The target was a DUF3499 domain-containing protein from Streptomyces.

Target sequence: MMPPMCAVCPDTPHADKPLSRFTLVYFRATRTYDDDWVGHPENAVWFCDDHAHLAEGLTDLTAPEALARIPAR

Starting nanobody, numbered sequentially along the chain: QVQLVESGGGSVQAGGSLRLSCAASGSGFRIFLMGWYRQAPGKQRELVAAIERSGYALYADFVKGRFTISRDNAKNTVYLQMNSLKPEDTAVYYCKADAQPRGTFSRAKEYWGQGTQVTVSS

All structures and binding effects described here were computed, not measured in a laboratory.

## S54Y

After S54Y, the binder was predicted to hold the target far more loosely than the incumbent, the best design so far. Ser54 in CDR2 had only grazed target Met1 and Val38. The mutant yielded no reliable pose, so crowding by the aromatic ring was only a possible explanation.

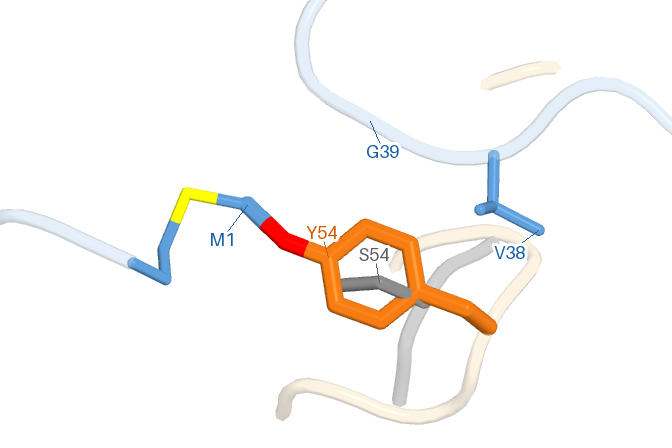
S54Y near target Met1, Val38 and Gly39, with the old side chain gray, the new one orange and target residues blue. These views use one predicted model apiece and draw its polar contacts as dashes; the text goes by what most predictions agree on, which may be fewer bonds.

## S54L

When S54L was introduced, the modelled complex was much weaker. Again the binder could not be placed with confidence. Leucine, like tyrosine, is bulky and largely hydrophobic, which may have suited the edge of target Met1 and Val38 poorly.

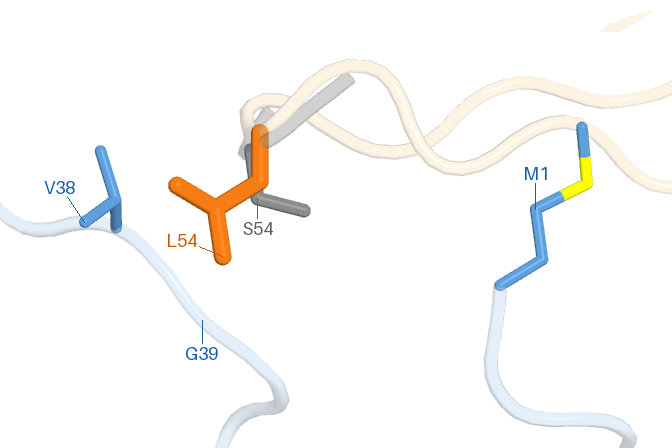
S54L beside target Met1, Val38 and Gly39.

## A108K

The A108K mutant was expected to bind far less avidly than the incumbent. Ala108 in CDR3 had rested against target Tyr26. No dependable pose emerged with lysine, whose long, charged chain plausibly did not fit where a methyl group had.

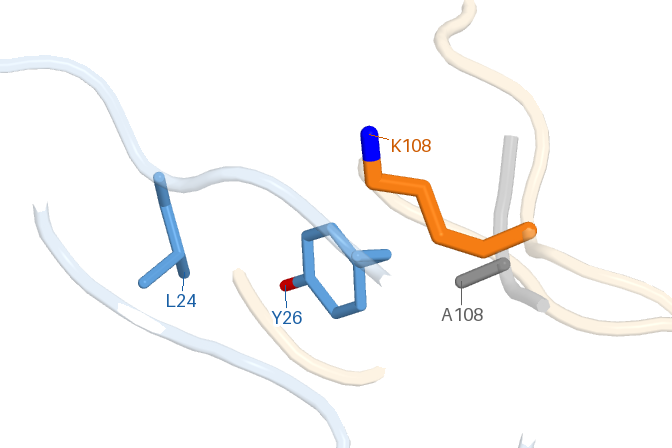
A108K beside target Leu24 and Tyr26.

## E110Y

Computationally, the binder carrying E110Y bound more favorably, and it became the incumbent. Glu110 in CDR3 had made no lasting contact. Tyrosine packed against target Tyr26 and hydrogen-bonded to the backbone of target Leu24, suggesting that both ring and hydroxyl suited this strand. Binder Arg107 also gained a hydrogen bond to the target's Thr59 backbone.

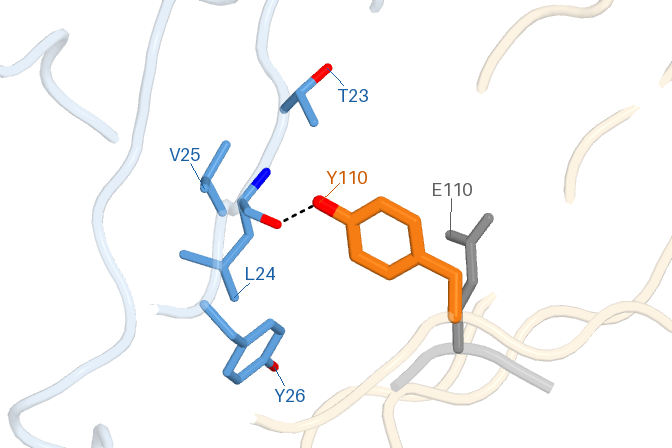
E110Y beside target Thr23, Leu24, Val25 and Tyr26.

## R107P

For R107P, predicted binding improved, and the swap was carried forward. Arg107 in CDR3 had packed against target Tyr26, Phe27 and Thr59, hydrogen-bonded to Thr59 and formed a salt bridge with target Asp60. Proline kept only the aromatic neighbors, while binder Tyr110 gained a hydrogen bond to target Thr23. Shedding the long, flexible arginine may have let the loop settle better.

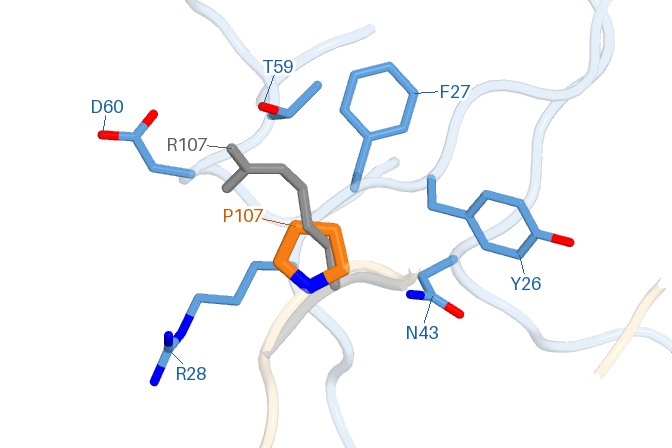
R107P among target Tyr26, Phe27, Arg28, Asn43, Thr59 and Asp60.

## L33A

The predicted affinity of the L33A mutant came out behind the incumbent's. Leu33 in CDR1 had packed against target Leu24, whereas alanine merely brushed target Met1 and Tyr26, probably leaving a hydrophobic gap. Binder Leu58 picked up target Met1, but binder Arg30 lost its salt bridge to target Asp35.

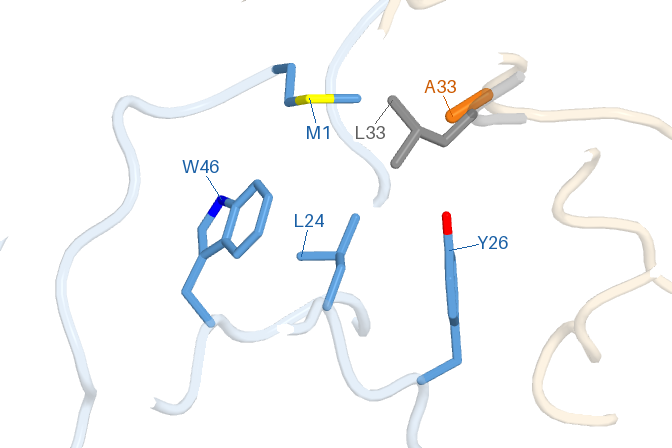
L33A among target Met1, Leu24, Tyr26 and Trp46.

## R30I

After R30I, the modelled binder held on more tightly, making this the new incumbent. Arg30 in CDR1 had lain along target Tyr33, Asp34 and Asp35, with a hydrogen bond to the Tyr33 backbone and a salt bridge to Asp35. Isoleucine kept just the packing on Tyr33 and Asp34, and binder Tyr110 lost its bond to target Thr23. The contacts alone did not explain the gain.

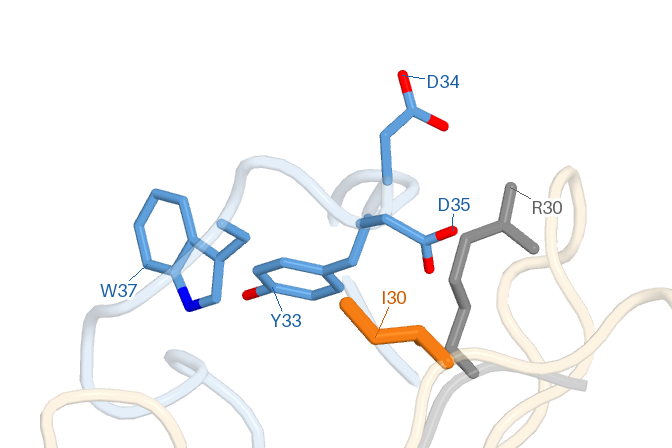
R30I beside target Tyr33, Asp34, Asp35 and Trp37.

## D98Y

With D98Y, the computed complex was far weaker, and no credible pose was found. Asp98 in CDR3 had both packed against and hydrogen-bonded to target Tyr26. A large ring probably could not reproduce the fit of that short hydrogen-bond acceptor.

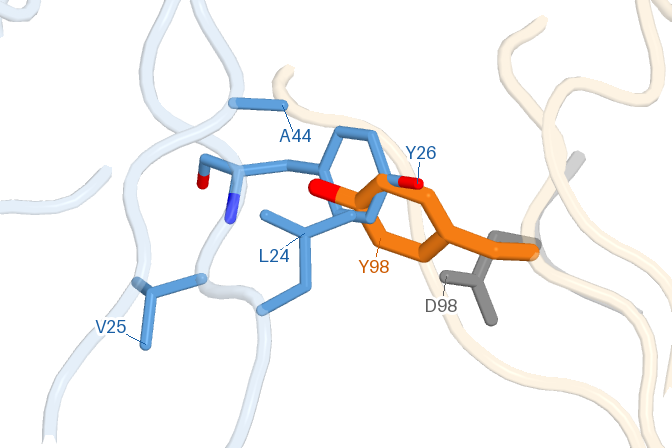
D98Y, laid onto the earlier design's pose, near target Leu24, Val25, Tyr26 and Ala44.

## F105N

The F105N mutant was predicted to bind much as the incumbent did. Phe105 in CDR3 had spread across the target loop from Arg28 to Thr32. Asparagine touched only target Ala29 but preserved the backbone-to-backbone hydrogen bond with it, implying that the ring's broad contact was dispensable.

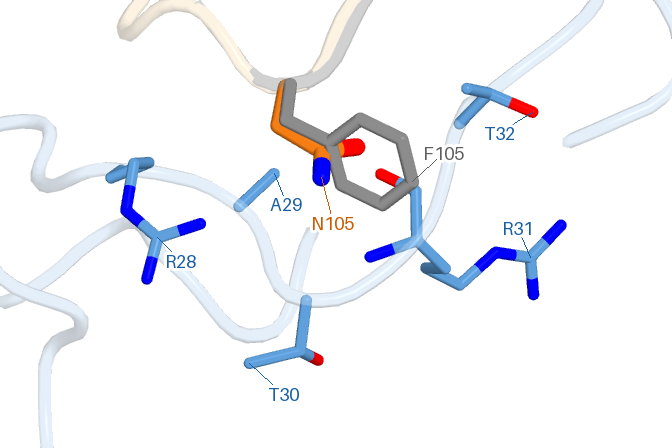
F105N against the target loop from Arg28 to Thr32.

## Q100F

In the calculations, Q100F bound far less favorably than the incumbent. Gln100 in CDR3 had hydrogen-bonded to target Asn43; phenylalanine instead packed against target Tyr26, Pro41 and Asn43. Binder Phe32 gained target His40 but lost target Tyr33, and binder Leu33 and Leu47 lost target Leu24 and Ser20, respectively. The ring seemed to disturb the wider interface as well as removing a polar bond.

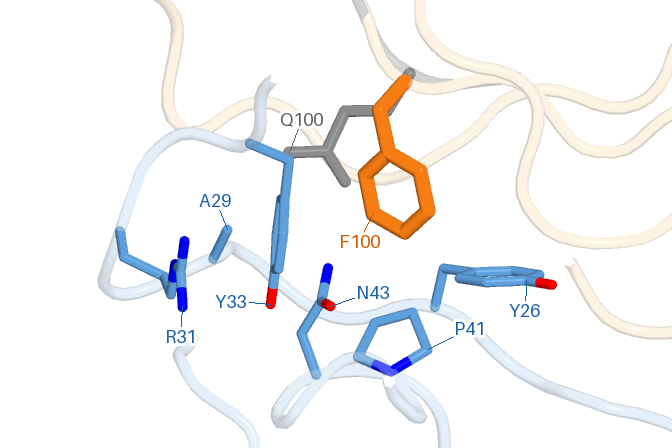
Q100F among target Tyr26, Ala29, Arg31, Tyr33, Pro41 and Asn43.

## R102K

R102K left predicted binding essentially unchanged. Lysine, also positively charged, took over the salt bridge that Arg102 in CDR3 had made with target Asp35, so arginine's particular head group appeared unnecessary.

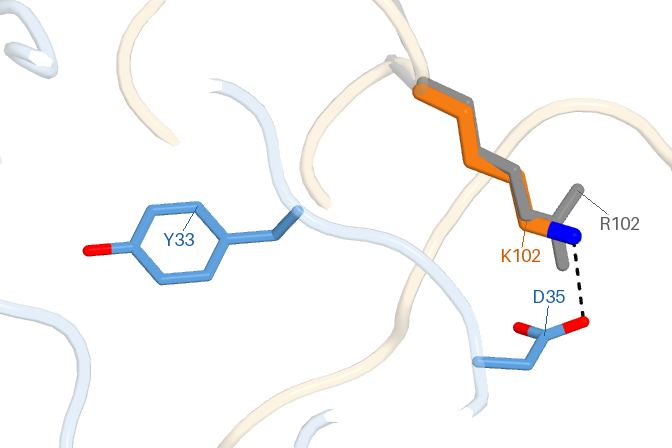
R102K beside target Tyr33 and Asp35.

## T104S

The modelled affinity of T104S came out about even with the incumbent's. Threonine and serine alike only skimmed target Arg31 and Thr32 from this CDR3 position, so the deleted methyl group had probably contributed little.

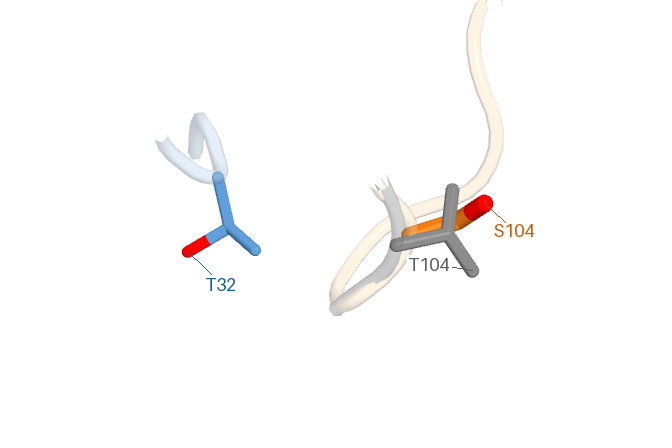
T104S beside target Thr32.

## S54Q

After S54Q, the binder was expected to hold on about as tightly as before. In the current incumbent, Ser54 made a backbone-to-backbone hydrogen bond with target Val38; glutamine instead packed against target Gly39. Its tolerance suggested that polarity or flexibility mattered more than length, although tyrosine and leucine had been tested on an earlier design.

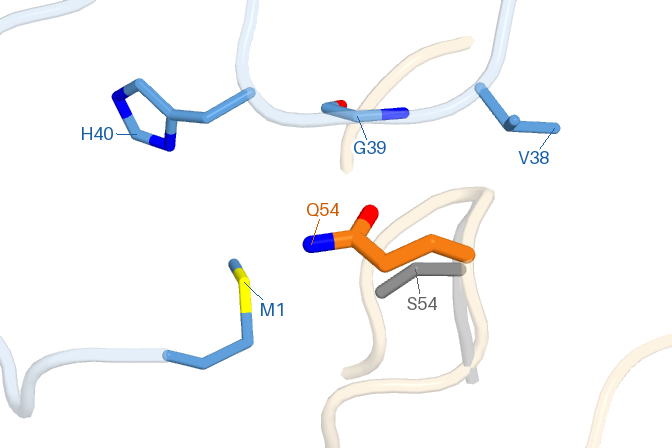
S54Q beside target Met1, Val38, Gly39 and His40.

## F105P

When F105P was introduced, the predicted complex was weaker. Proline scarcely reached target Arg28 and Ala29, the backbone bond to Ala29 disappeared, and binder Ile30 lost target Asp34. Asparagine had given up most of the packing without penalty, so the likelier culprit was proline's constrained backbone, which has no amide hydrogen to donate.

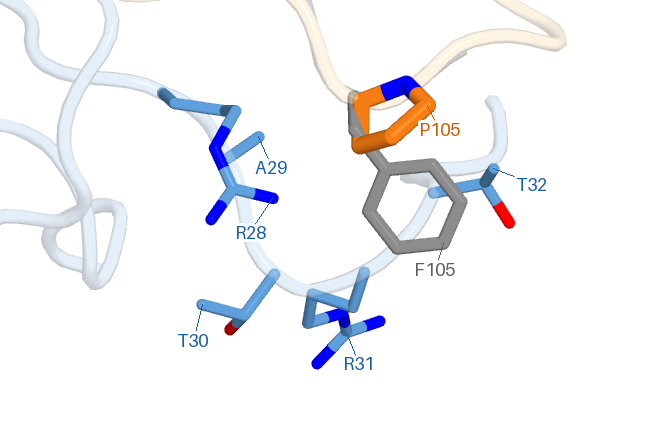
F105P against the target loop from Arg28 to Thr32.

## P107G

The P107G mutant was computed to bind about as avidly as the incumbent. Proline's packing on target Tyr26 and Phe27 gave way to faint contacts with these and with target Arg28 and Asn43. The earlier gain here may therefore have owed more to removing arginine than to adding proline.

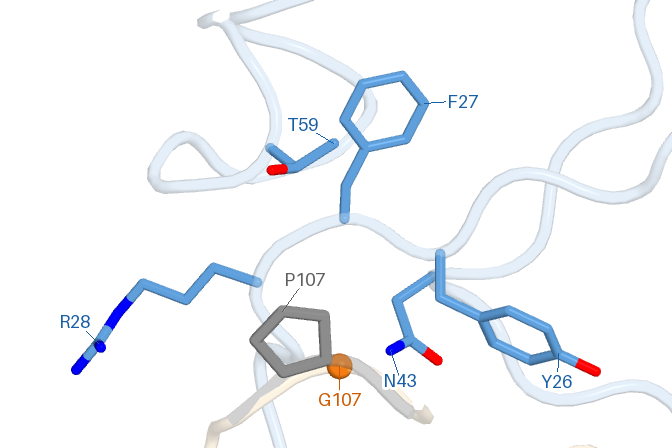
P107G among target Tyr26, Phe27, Arg28, Asn43 and Thr59.

## R102M

Computationally, the binder carrying R102M bound comparably to the incumbent. Methionine traded the salt bridge for packing on target Asp34 and Asp35. Binder Ile30 gained contact with target Asp35 and Trp37, and binder Gly103 formed a backbone hydrogen bond with target Tyr33. These may have offset the lost charge, or the bridge may have been worth little.

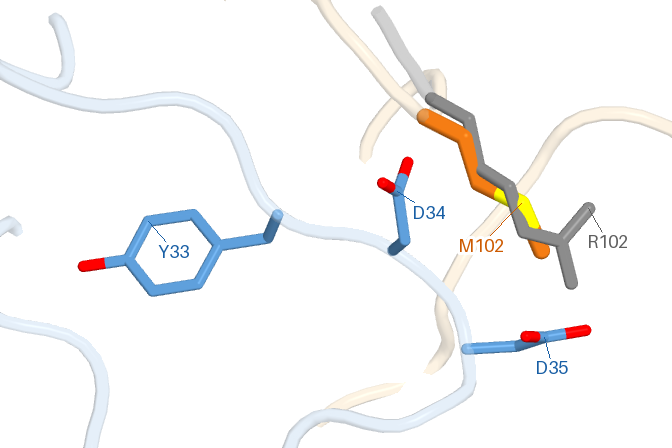
R102M beside target Tyr33, Asp34 and Asp35.

## G103N

With G103N, predicted binding stayed about the same. Like Gly103 in CDR3, asparagine hardly met target Thr32, so the added amide apparently found no partner. New packing between binder Ser54 and target Val38 brought no evident benefit.

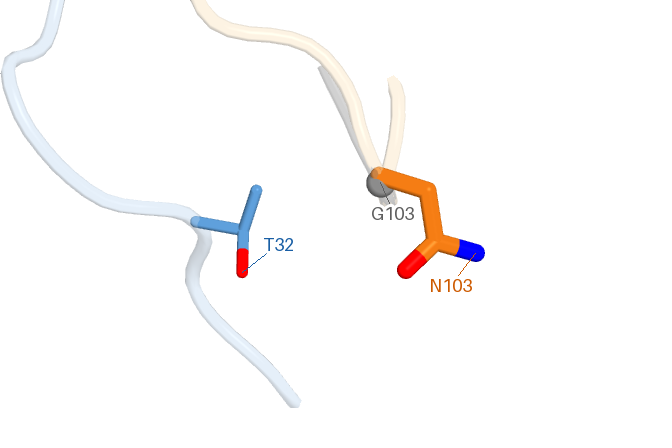
G103N beside target Thr32.

## R53L

The computed affinity of R53L fell behind the incumbent's. Arg53 in CDR2 had hydrogen-bonded to the backbones of target Asp35 and Trp37 and packed against Asp35 and Val38. Leucine, whose side chain cannot donate hydrogen bonds, only packed on Trp37, which probably explained the decline. Binder Ile30 shifted from target Asp34 to Trp37, binder Arg102 added packing on target Asp35, and binder Leu33 lost target Leu24.

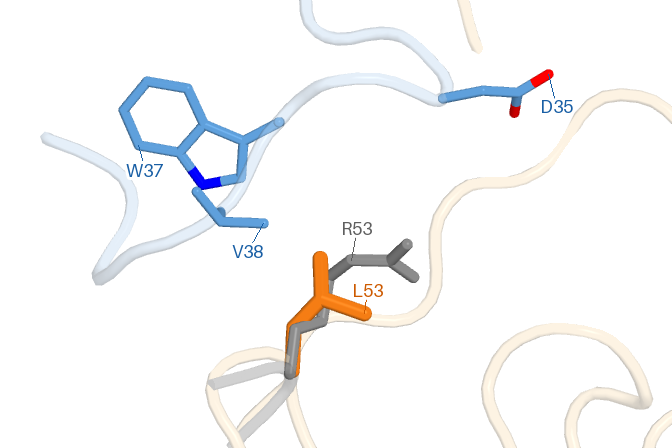
R53L beside target Asp35, Trp37 and Val38.

## What this target wants

The best design combined E110Y, R107P and R30I. It was predicted to bind far better than the starting nanobody, with a confidently modelled interface.

Final sequence: QVQLVESGGGSVQAGGSLRLSCAASGSGFIIFLMGWYRQAPGKQRELVAAIERSGYALYADFVKGRFTISRDNAKNTVYLQMNSLKPEDTAVYYCKADAQPRGTFSPAKYYWGQGTQVTVSS

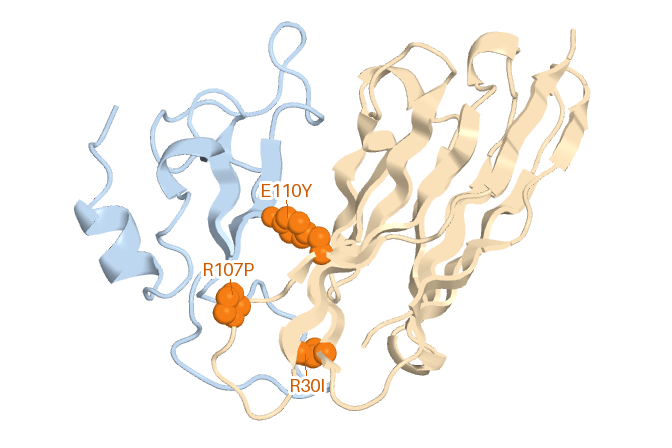
The final complex, with the target pale blue, the binder pale orange and side chains that differ from the start as orange spheres.

The predictions favored a close fit around target Tyr26, supplied by the binder's short polar Asp98, small Ala108, aromatic Tyr110 and a compact residue at 107. They also favored hydrophobic Leu33 against target Leu24 and Trp46, and isoleucine over arginine at binder position 30. Binder Phe32, Leu47, Glu52, Tyr56 and Leu58 made further contacts but were never varied.

The favored polar anchors were binder Arg53 on the target's Asp35 and Trp37 backbones, binder Gln100 on target Asn43, and the backbone of binder position 105 on target Ala29. Salt bridges from binder positions 30, 102 and 107 appeared dispensable, and positions 103 and 104 tolerated modest changes.

In the binder, the predictions argued against bulky hydrophobic side chains at 54, aromatic rings at 98 or 100, lysine at 108, proline at 105, and trimming Leu33 or stripping Arg53 of its hydrogen-bond donors.